# Changing a minibinder against a family 2 glycosyltransferase

A tryptophan near the start of the target chain marks this binding site, offering a broad ring for packing and a ring NH for hydrogen bonding. The target is a bacterial glycosyltransferase family 2 protein, and the binder is a helical miniprotein of 70 residues. Every structure and outcome here is computed, and none is measured.

Target sequence: MVEQQGGTALKETAWYLEVYEKENPLVTVCIPTYNRSNLLIERSLKSILKQTYLHLEIIVIGDHCTDDTAVRIQALGDSRIRFENLPQRGQYPSEPRQRWLVAGSFPSNRALELASGDFVTHLDDDDEFVPERIEKLVRYAQATKADLVFHPFYHELYPDYWDMNRAEALECNRVTTSSIFYHKWLKGVHWDPGCYLWNEPGDWNRIRRMIVLGIQSVRYPEPLTIHFKEGGNGHV

Starting binder: MTKDERVAELTSRTLDVILREAARRGLMPQVLNPTSFPSLEARAAFLQRHREAFKDDPEYQELARQLRAL

The two are predicted to dock like this:
Amino acid sequence: MVEQQGGTALKETAWYLEVYEKENPLVTVCIPTYNRSNLLIERSLKSILKQTYLHLEIIVIGDHCTDDTAVRIQALGDSRIRFENLPQRGQYPSEPRQRWLVAGSFPSNRALELASGDFVTHLDDDDEFVPERIEKLVRYAQATKADLVFHPFYHELYPDYWDMNRAEALECNRVTTSSIFYHKWLKGVHWDPGCYLWNEPGDWNRIRRMIVLGIQSVRYPEPLTIHFKEGGNGHV
Amino acid sequence: MTKDERVAELTSRTLDVILREAARRGLMPQVLNPTSFPSLEARAAFLQRHREAFKDDPEYQELARQLRAL
Repeated sequence: MVEQQGGTALKETAWYLEVYEKENPLVTVCIPTYNRSNLLIERSLKSILKQTYLHLEIIVIGDHCTDDTAVRIQALGDSRIRFENLPQRGQYPSEPRQRWLVAGSFPSNRALELASGDFVTHLDDDDEFVPERIEKLVRYAQATKADLVFHPFYHELYPDYWDMNRAEALECNRVTTSSIFYHKWLKGVHWDPGCYLWNEPGDWNRIRRMIVLGIQSVRYPEPLTIHFKEGGNGHV
Repeated sequence: MTKDERVAELTSRTLDVILREAARRGLMPQVLNPTSFPSLEARAAFLQRHREAFKDDPEYQELARQLRAL
């Protein structure tokens, strides 16, 4: 896609280019959560705290959590983690399919408002990063000067049966929110909590709107996230 | 307003203009869905043609000027 005139001007500014030149850019990891403190702490946050890349801002937004999430995050004692609980549960549709399409939109948008990193990425509260994910993605984004890097991921189809989504293109069902890593200018592209009205998953709806802006995306060839089969759904 | 916040705002408004014009032309979601095209290249070429049509939109031009000033 030809870079748009407005996008071309932005991409030549020092503000845009400096993230590719920093030795140690800040990366924001956004994590929406709802009443899943065990998975959040023992899987998702644990995998972030084990990253080889250390310069992180970790923003956890509860979708009006009522469990012990806040207490458990505080007990971790890591100053890079910021937790905020929304004052009310996101107003999602009641129909289960429609709710699934947009669950997590409200806390994810709040995390974007708070994000201050040079690059932004995401992790669901029941999934896991491989230990070198962020370091590899920072270096790949800097080497390629890409707006967005996407990558393959493992996903559990049923107990002890794993598949790899090869993420061969930036397309529906080939990427998830946890398989993208992007330049901070794209945090202006919000989740649309109404996209269930045309039967579209919220994560794909957001990514395709980034594509409309004329992003330069590249594929990193190794799988870098692990997506577990849920025993129930996260309704977040 | 920080420069980061200004870019995020201008990006969001730019996207709103593009999607509003695409919807007015009846192009949503088929235009923006890759499965509506035979290839990613065909989709990119189609979007490029329509983005050229957007560049004369006064709101789009104003937002582009604000982004260039950053």

The binder's first helix sets Lys3, Asp4 and Val7 against that tryptophan, Trp15. Each variant alters the working design, meaning the best binder so far, and is compared with it.

## Thr35Asp and Arg51Tyr

Are Thr35Asp and Arg51Tyr a help, a hindrance, or neither? A large predicted help, and both enter the working design. Loop residue 35, previously without a steady partner, packs against the target's Trp204 and like-charged Glu171 and hydrogen-bonds to its Cys172 backbone. In helix 3, residue 51 trades a hydrogen bond to the target's Val212 backbone for contact with Gln5. The pose also shifts, and neither change can be credited alone.

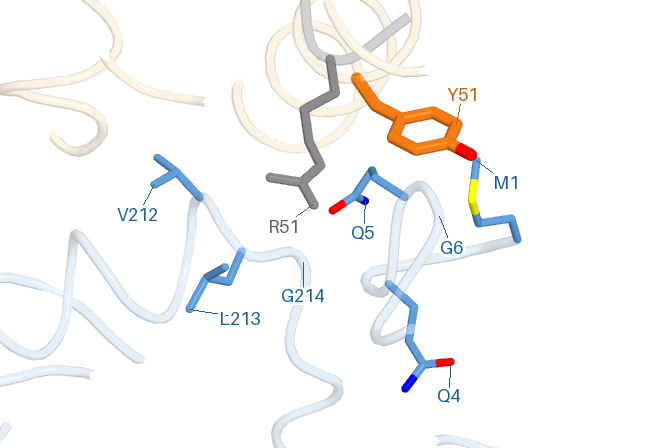
Arg51Tyr, with the old side chain gray, the new one orange, and target residues including Gln5 and Val212 blue. Here and below, any dashes link polar atoms that lie close in one sampled model; the text goes by what most predictions agree on, which may be fewer bonds.

## Lys3Ile

Is Lys3Ile a neutral change? No, it is predicted to be very detrimental. Either side chain meets the target's Trp15, while contacts rearrange elsewhere, with binder Leu32 leaving target Arg208. Flexible lysine may suit the ring better than branched isoleucine, but the contacts do not clearly explain the loss.

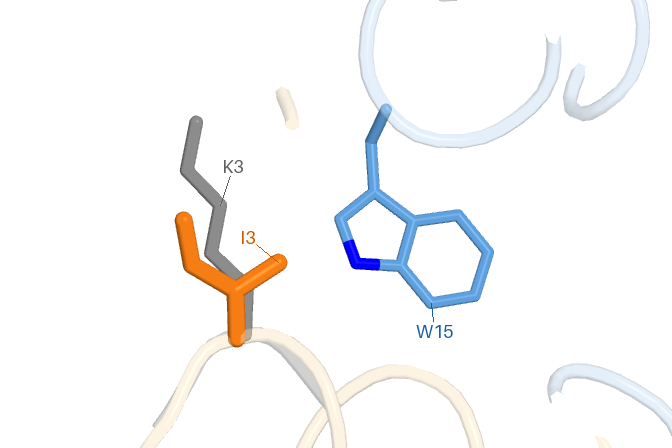
Lys3Ile beside target Trp15.

## His50Val, Phe54Tyr and Leu70Ile

Do His50Val, Phe54Tyr and Leu70Ile hurt binding? No, they are predicted to help, and all are kept. Residues 50 and 54 in helix 3 go from no steady contact to brushing the target's Val212. Terminal Ile70 settles against target Leu10 and Trp15, where leucine only grazed Leu10 and Thr13. Closer hydrophobic packing may contribute, though no change is isolated.

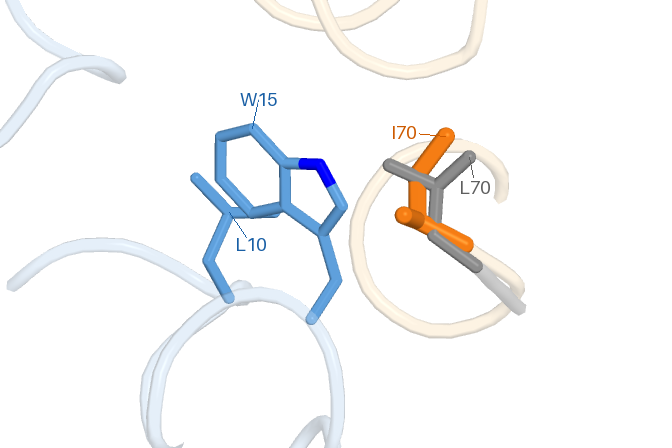
Leu70Ile with target Leu10 and Trp15.

## Asp4Leu, Gln30Arg and Ala44His

What is the verdict on Asp4Leu, Gln30Arg and Ala44His? A major predicted hindrance, leaving no reliable pose. Leucine cannot reproduce Asp4's hydrogen bond to target Trp15 or its salt bridge to Lys184. That loss is a plausible cause, since Gln30 only skimmed target Arg208 and Ala44 had no steady partner, though a new arginine near Arg208 could also be repelled.

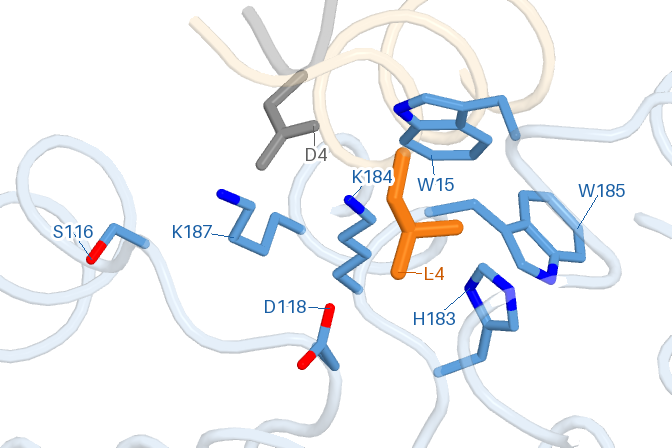
Asp4Leu, overlaid on the earlier pose, with target Trp15 and Lys184.

## Pro29Val and Ile70Val

Are Pro29Val and Ile70Val neutral as far as binding goes? Yes, about neutral in the prediction, and neither is kept. Residue 29 in helix 2 retains its backbone hydrogen bond to target Arg208 and adds contact with Val212. The smaller Val70 holds target Trp15 but loses Leu10, so gain and loss may cancel.

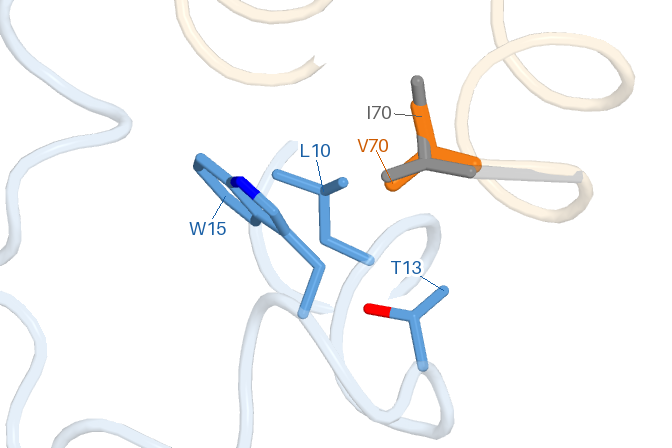
Ile70Val with target Leu10, Thr13 and Trp15.

## Asp4Trp, Leu15Asp and Gln30Tyr

Do Asp4Trp, Leu15Asp and Gln30Tyr hurt binding? Yes, predicted binding suffers badly, and the binder cannot be placed with confidence. Asp4's salt bridge is removed, and a charge replaces the leucine that lay against target Val189, Arg209 and Leu213. Either could be costly, and replacing the lightly engaged Gln30 may contribute too.

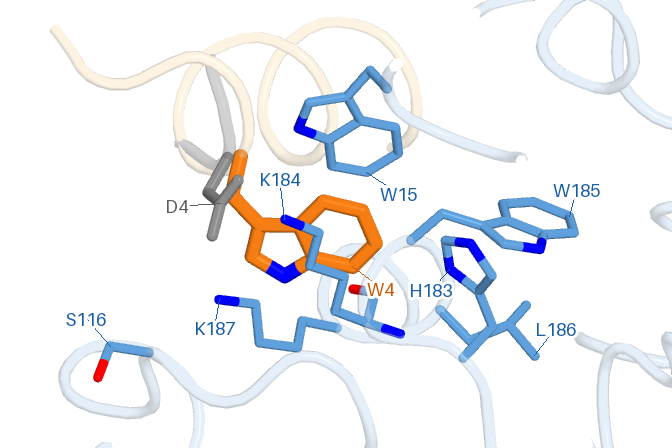
Asp4Trp, overlaid on the earlier pose, with target Trp15, Lys184 and Lys187.

## Leu15Trp and Pro29Glu

Are Leu15Trp and Pro29Glu a help, a hindrance, or neither? A large hindrance, as modelled. In helix 1, the new tryptophan keeps target Arg209 but exchanges Val189 and Leu213 for Val212. Residue 29 loses its backbone hydrogen bond to target Arg208, and binder Val7 leaves target Leu10. The double ring may fit poorly, or the glutamate may be responsible.

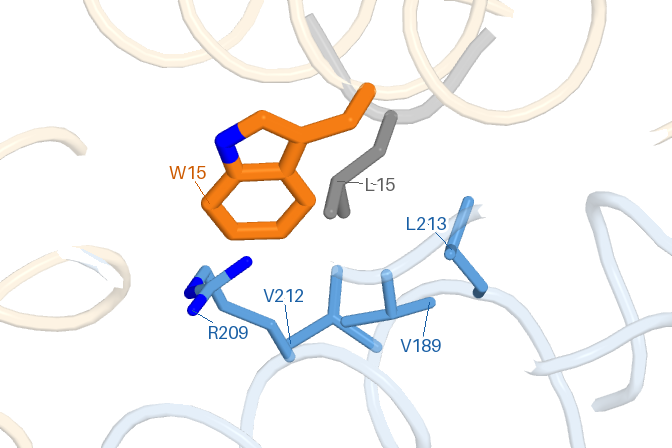
Leu15Trp with target Val189, Arg209, Val212 and Leu213.

## Val7Lys

Is Val7Lys neutral? No, it is computed to be severely detrimental, with no dependable pose. Valine nestles among the target's Leu10, Trp15 and Trp185, a hydrophobic cluster that probably cannot accommodate a long, charged side chain.

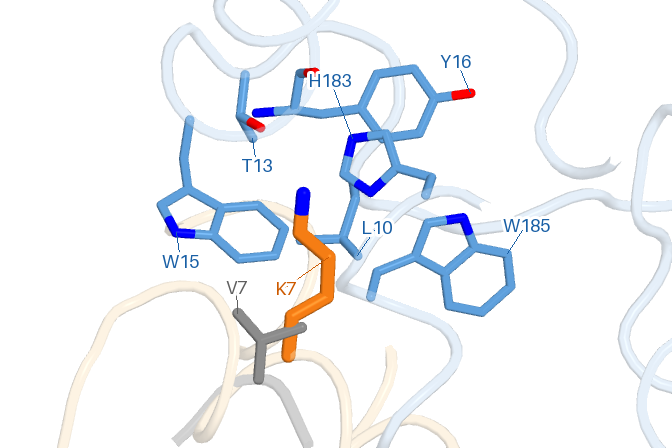
Val7Lys, overlaid on the earlier pose, with target Leu10, Trp15 and Trp185.

## Gln30Phe and Leu32Tyr

Do Gln30Phe and Leu32Tyr hurt binding? No, predicted binding is essentially unchanged, and the working design stands. In helix 2, residue 30 loses its faint contact with target Arg208, while residue 32 moves from Arg208 to target Glu200. The rings seem to redistribute contact without improving it.

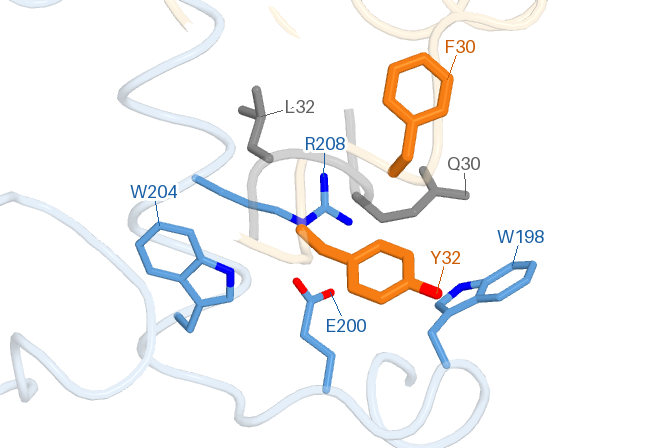
Leu32Tyr and Gln30Phe near target Glu200 and Arg208, with the old binder overlaid on the new pose.

## Gln48Asn

What is the verdict on Gln48Asn: help or hindrance? Neither, really, by prediction, so it is not kept. In helix 3, glutamine rested against target Gln5. Asparagine meets Gln4 as well and hydrogen-bonds to the target backbone at Glu3 and Gln5. Bonds to a possibly mobile chain end may be worth little.

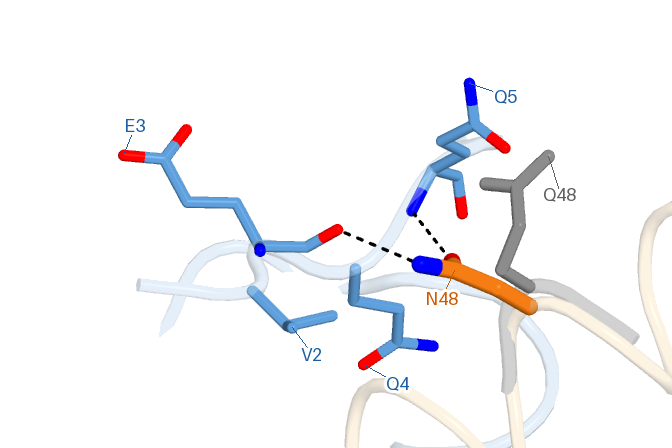
Gln48Asn with target Val2, Glu3, Gln4 and Gln5.

## Pro34Leu

Is Pro34Leu a neutral change? No, it is predicted to be beneficial, and it joins the working design. The loop proline lay against target Glu171 and Cys172, whereas leucine reaches Arg208 and Ile211. Binder Asp35 now packs against target Glu171, Cys172 and Trp204. Leucine plausibly suits the isoleucine and the arginine's hydrocarbon stem, and removing proline may let the loop settle.

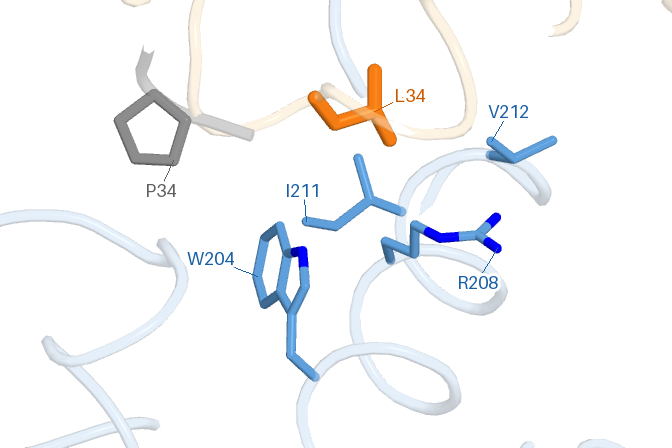
Pro34Leu near target Arg208 and Ile211, with the old binder overlaid on the new pose.

## Asp35Ser

Does Asp35Ser hurt binding? No, modelled binding is about the same, and Asp35 stays. Serine gives up packing with target Glu171, Cys172 and Trp204 for a hydrogen bond to the Cys172 backbone, suggesting that this position does not need a charge.

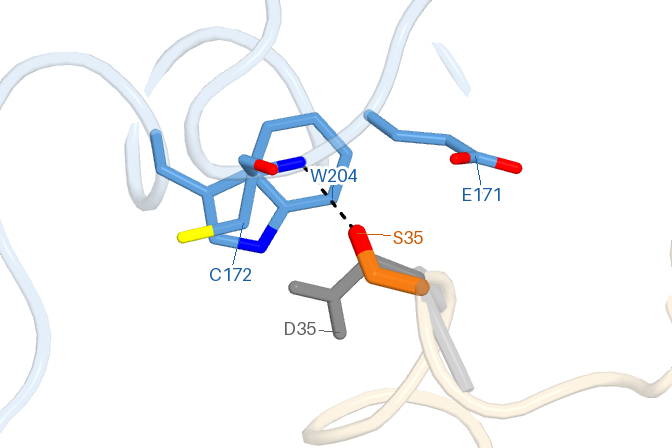
Asp35Ser with target Glu171, Cys172 and Trp204.

## Asp35Glu and Arg43Ala

Are Asp35Glu and Arg43Ala a help, a hindrance, or neither? A predicted hindrance. Glu35 leaves target Glu171, keeps Cys172 and hydrogen-bonds to Trp204. In helix 3, alanine loses Arg43's hydrogen bond to the target's Leu170 backbone, and binder Leu40 parts from target Ala169. Loosening this helix may be the cost.

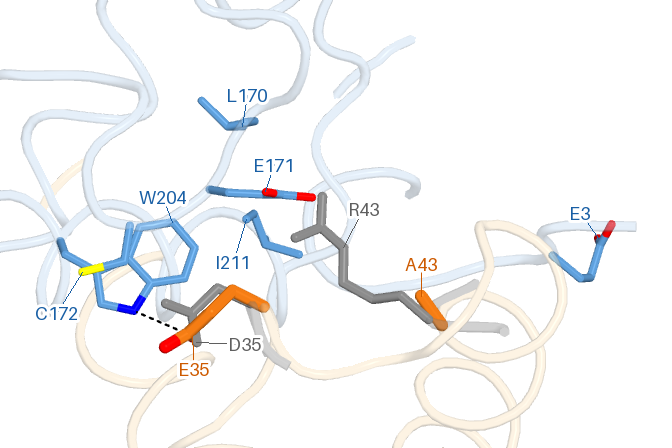
Asp35Glu and Arg43Ala with target Leu170, Cys172 and Trp204.

## Ala8Ile and Leu32Phe

Are Ala8Ile and Leu32Phe neutral? Yes, roughly so as computed, and neither is kept. In helix 1, residue 8 goes from grazing target Gly188 to packing against Lys187. Phe32 leans on target Trp198 and Arg208, which leucine only brushed. The contacts do not explain why this brings no gain.

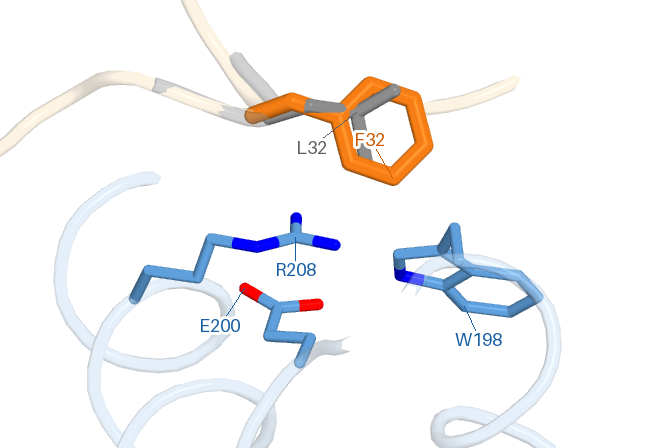
Leu32Phe with target Trp198, Glu200 and Arg208.

## Leu15Tyr and Asp35Glu

Do Leu15Tyr and Asp35Glu hurt binding? No, expected binding hardly moves, and the working design stands. Tyrosine keeps target Arg209 and Leu213 while swapping Val189 for Val212, so a ring can apparently fit here. Glu35 leaves target Glu171 and Cys172 and hydrogen-bonds to Trp204, but sits near the like charge of Glu200.

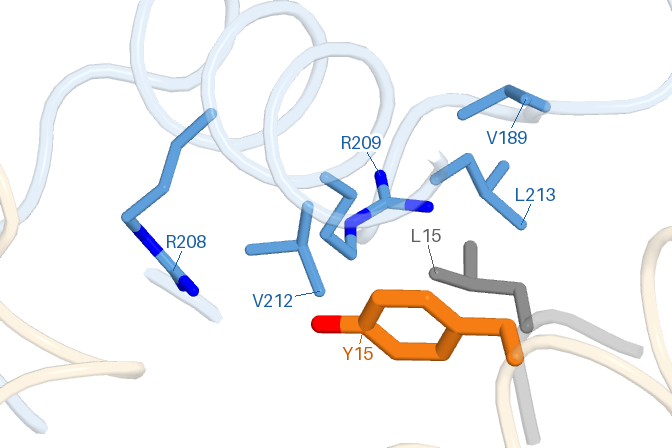
Leu15Tyr with target Arg209, Val212 and Leu213.

## Ser12Ala and Tyr51Arg

Do Ser12Ala and Tyr51Arg help or hinder? Neither, according to the prediction, and they are not kept. Residue 12 in helix 1 grazes target Gly188 either way. Restoring Arg51 loses contact with target Gln5, while binder Asp4 gains a salt bridge to target Lys187. Tyr51 thus seems dispensable in this setting.

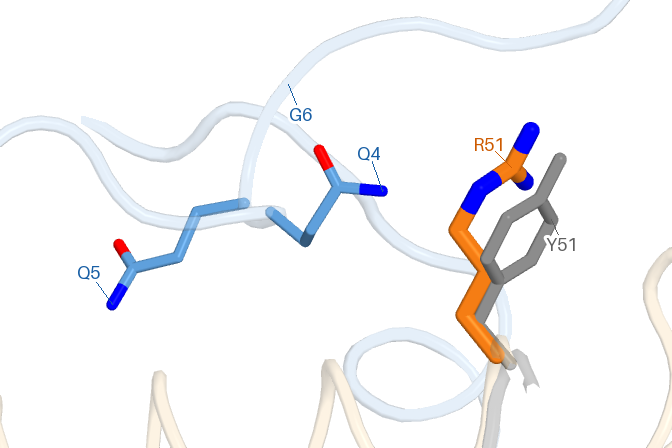
Tyr51Arg with target Gln4, Gln5 and Gly6.

## Ile18Met, Leu32Trp and Ala44Pro

Are Ile18Met, Leu32Trp and Ala44Pro neutral? No, they are predicted to be detrimental. Met18 in helix 1 keeps target Leu213 and adds Gly6 and Val212, and Trp32 firms up contact with target Trp198 and Arg208. However, binder Leu34 loses target Arg208 and Ile211, and residue 44 no longer brushes target Val2. The tryptophan may displace the loop, or proline may distort helix 3.

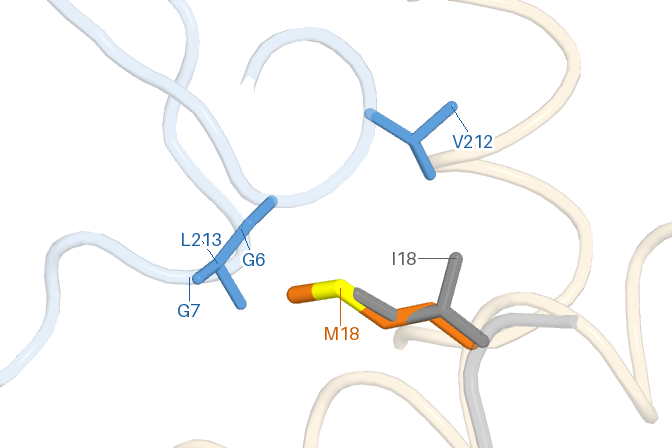
Ile18Met with target Gly6, Val212 and Leu213.

## The resulting design

The best design is the Pro34Leu variant, which also carries Thr35Asp, His50Val, Arg51Tyr, Phe54Tyr and Leu70Ile. Its predicted binding is far better than the start's, and its interface is modelled with confidence.

Final sequence: MTKDERVAELTSRTLDVILREAARRGLMPQVLNLDSFPSLEARAAFLQRVYEAYKDDPEYQELARQLRAI

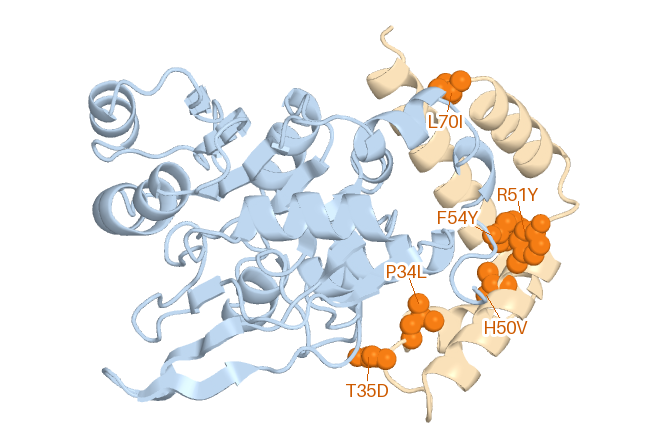
The whole complex, with the target pale blue, the binder pale orange, and side chains that differ from the start as orange spheres.

## What does this target want from a binder?

The predictions favor a first helix with Lys3 against the target's Trp15 and a compact hydrophobic residue at position 7 among target Leu10, Trp15 and Trp185. Single changes support both. Combined changes point, less directly, to Asp4 for pairing with target Lys184, and to leucine or tyrosine at binder position 15 for covering target Arg209 and Leu213.

In the binder's loop, they favor leucine at 34, against target Arg208 and Ile211, and a polar residue such as aspartate or serine at 35. Arg43's bond to the target backbone and a hydrophobic residue at 70 also look worth keeping.

They argue against isoleucine at 3 and lysine at 7 and, more tentatively, against hydrophobic residues at 4, aspartate or tryptophan at 15, and proline within helix 3. Extra contact alone is a poor guide: no variant with an aromatic ring at 32 improves predicted binding.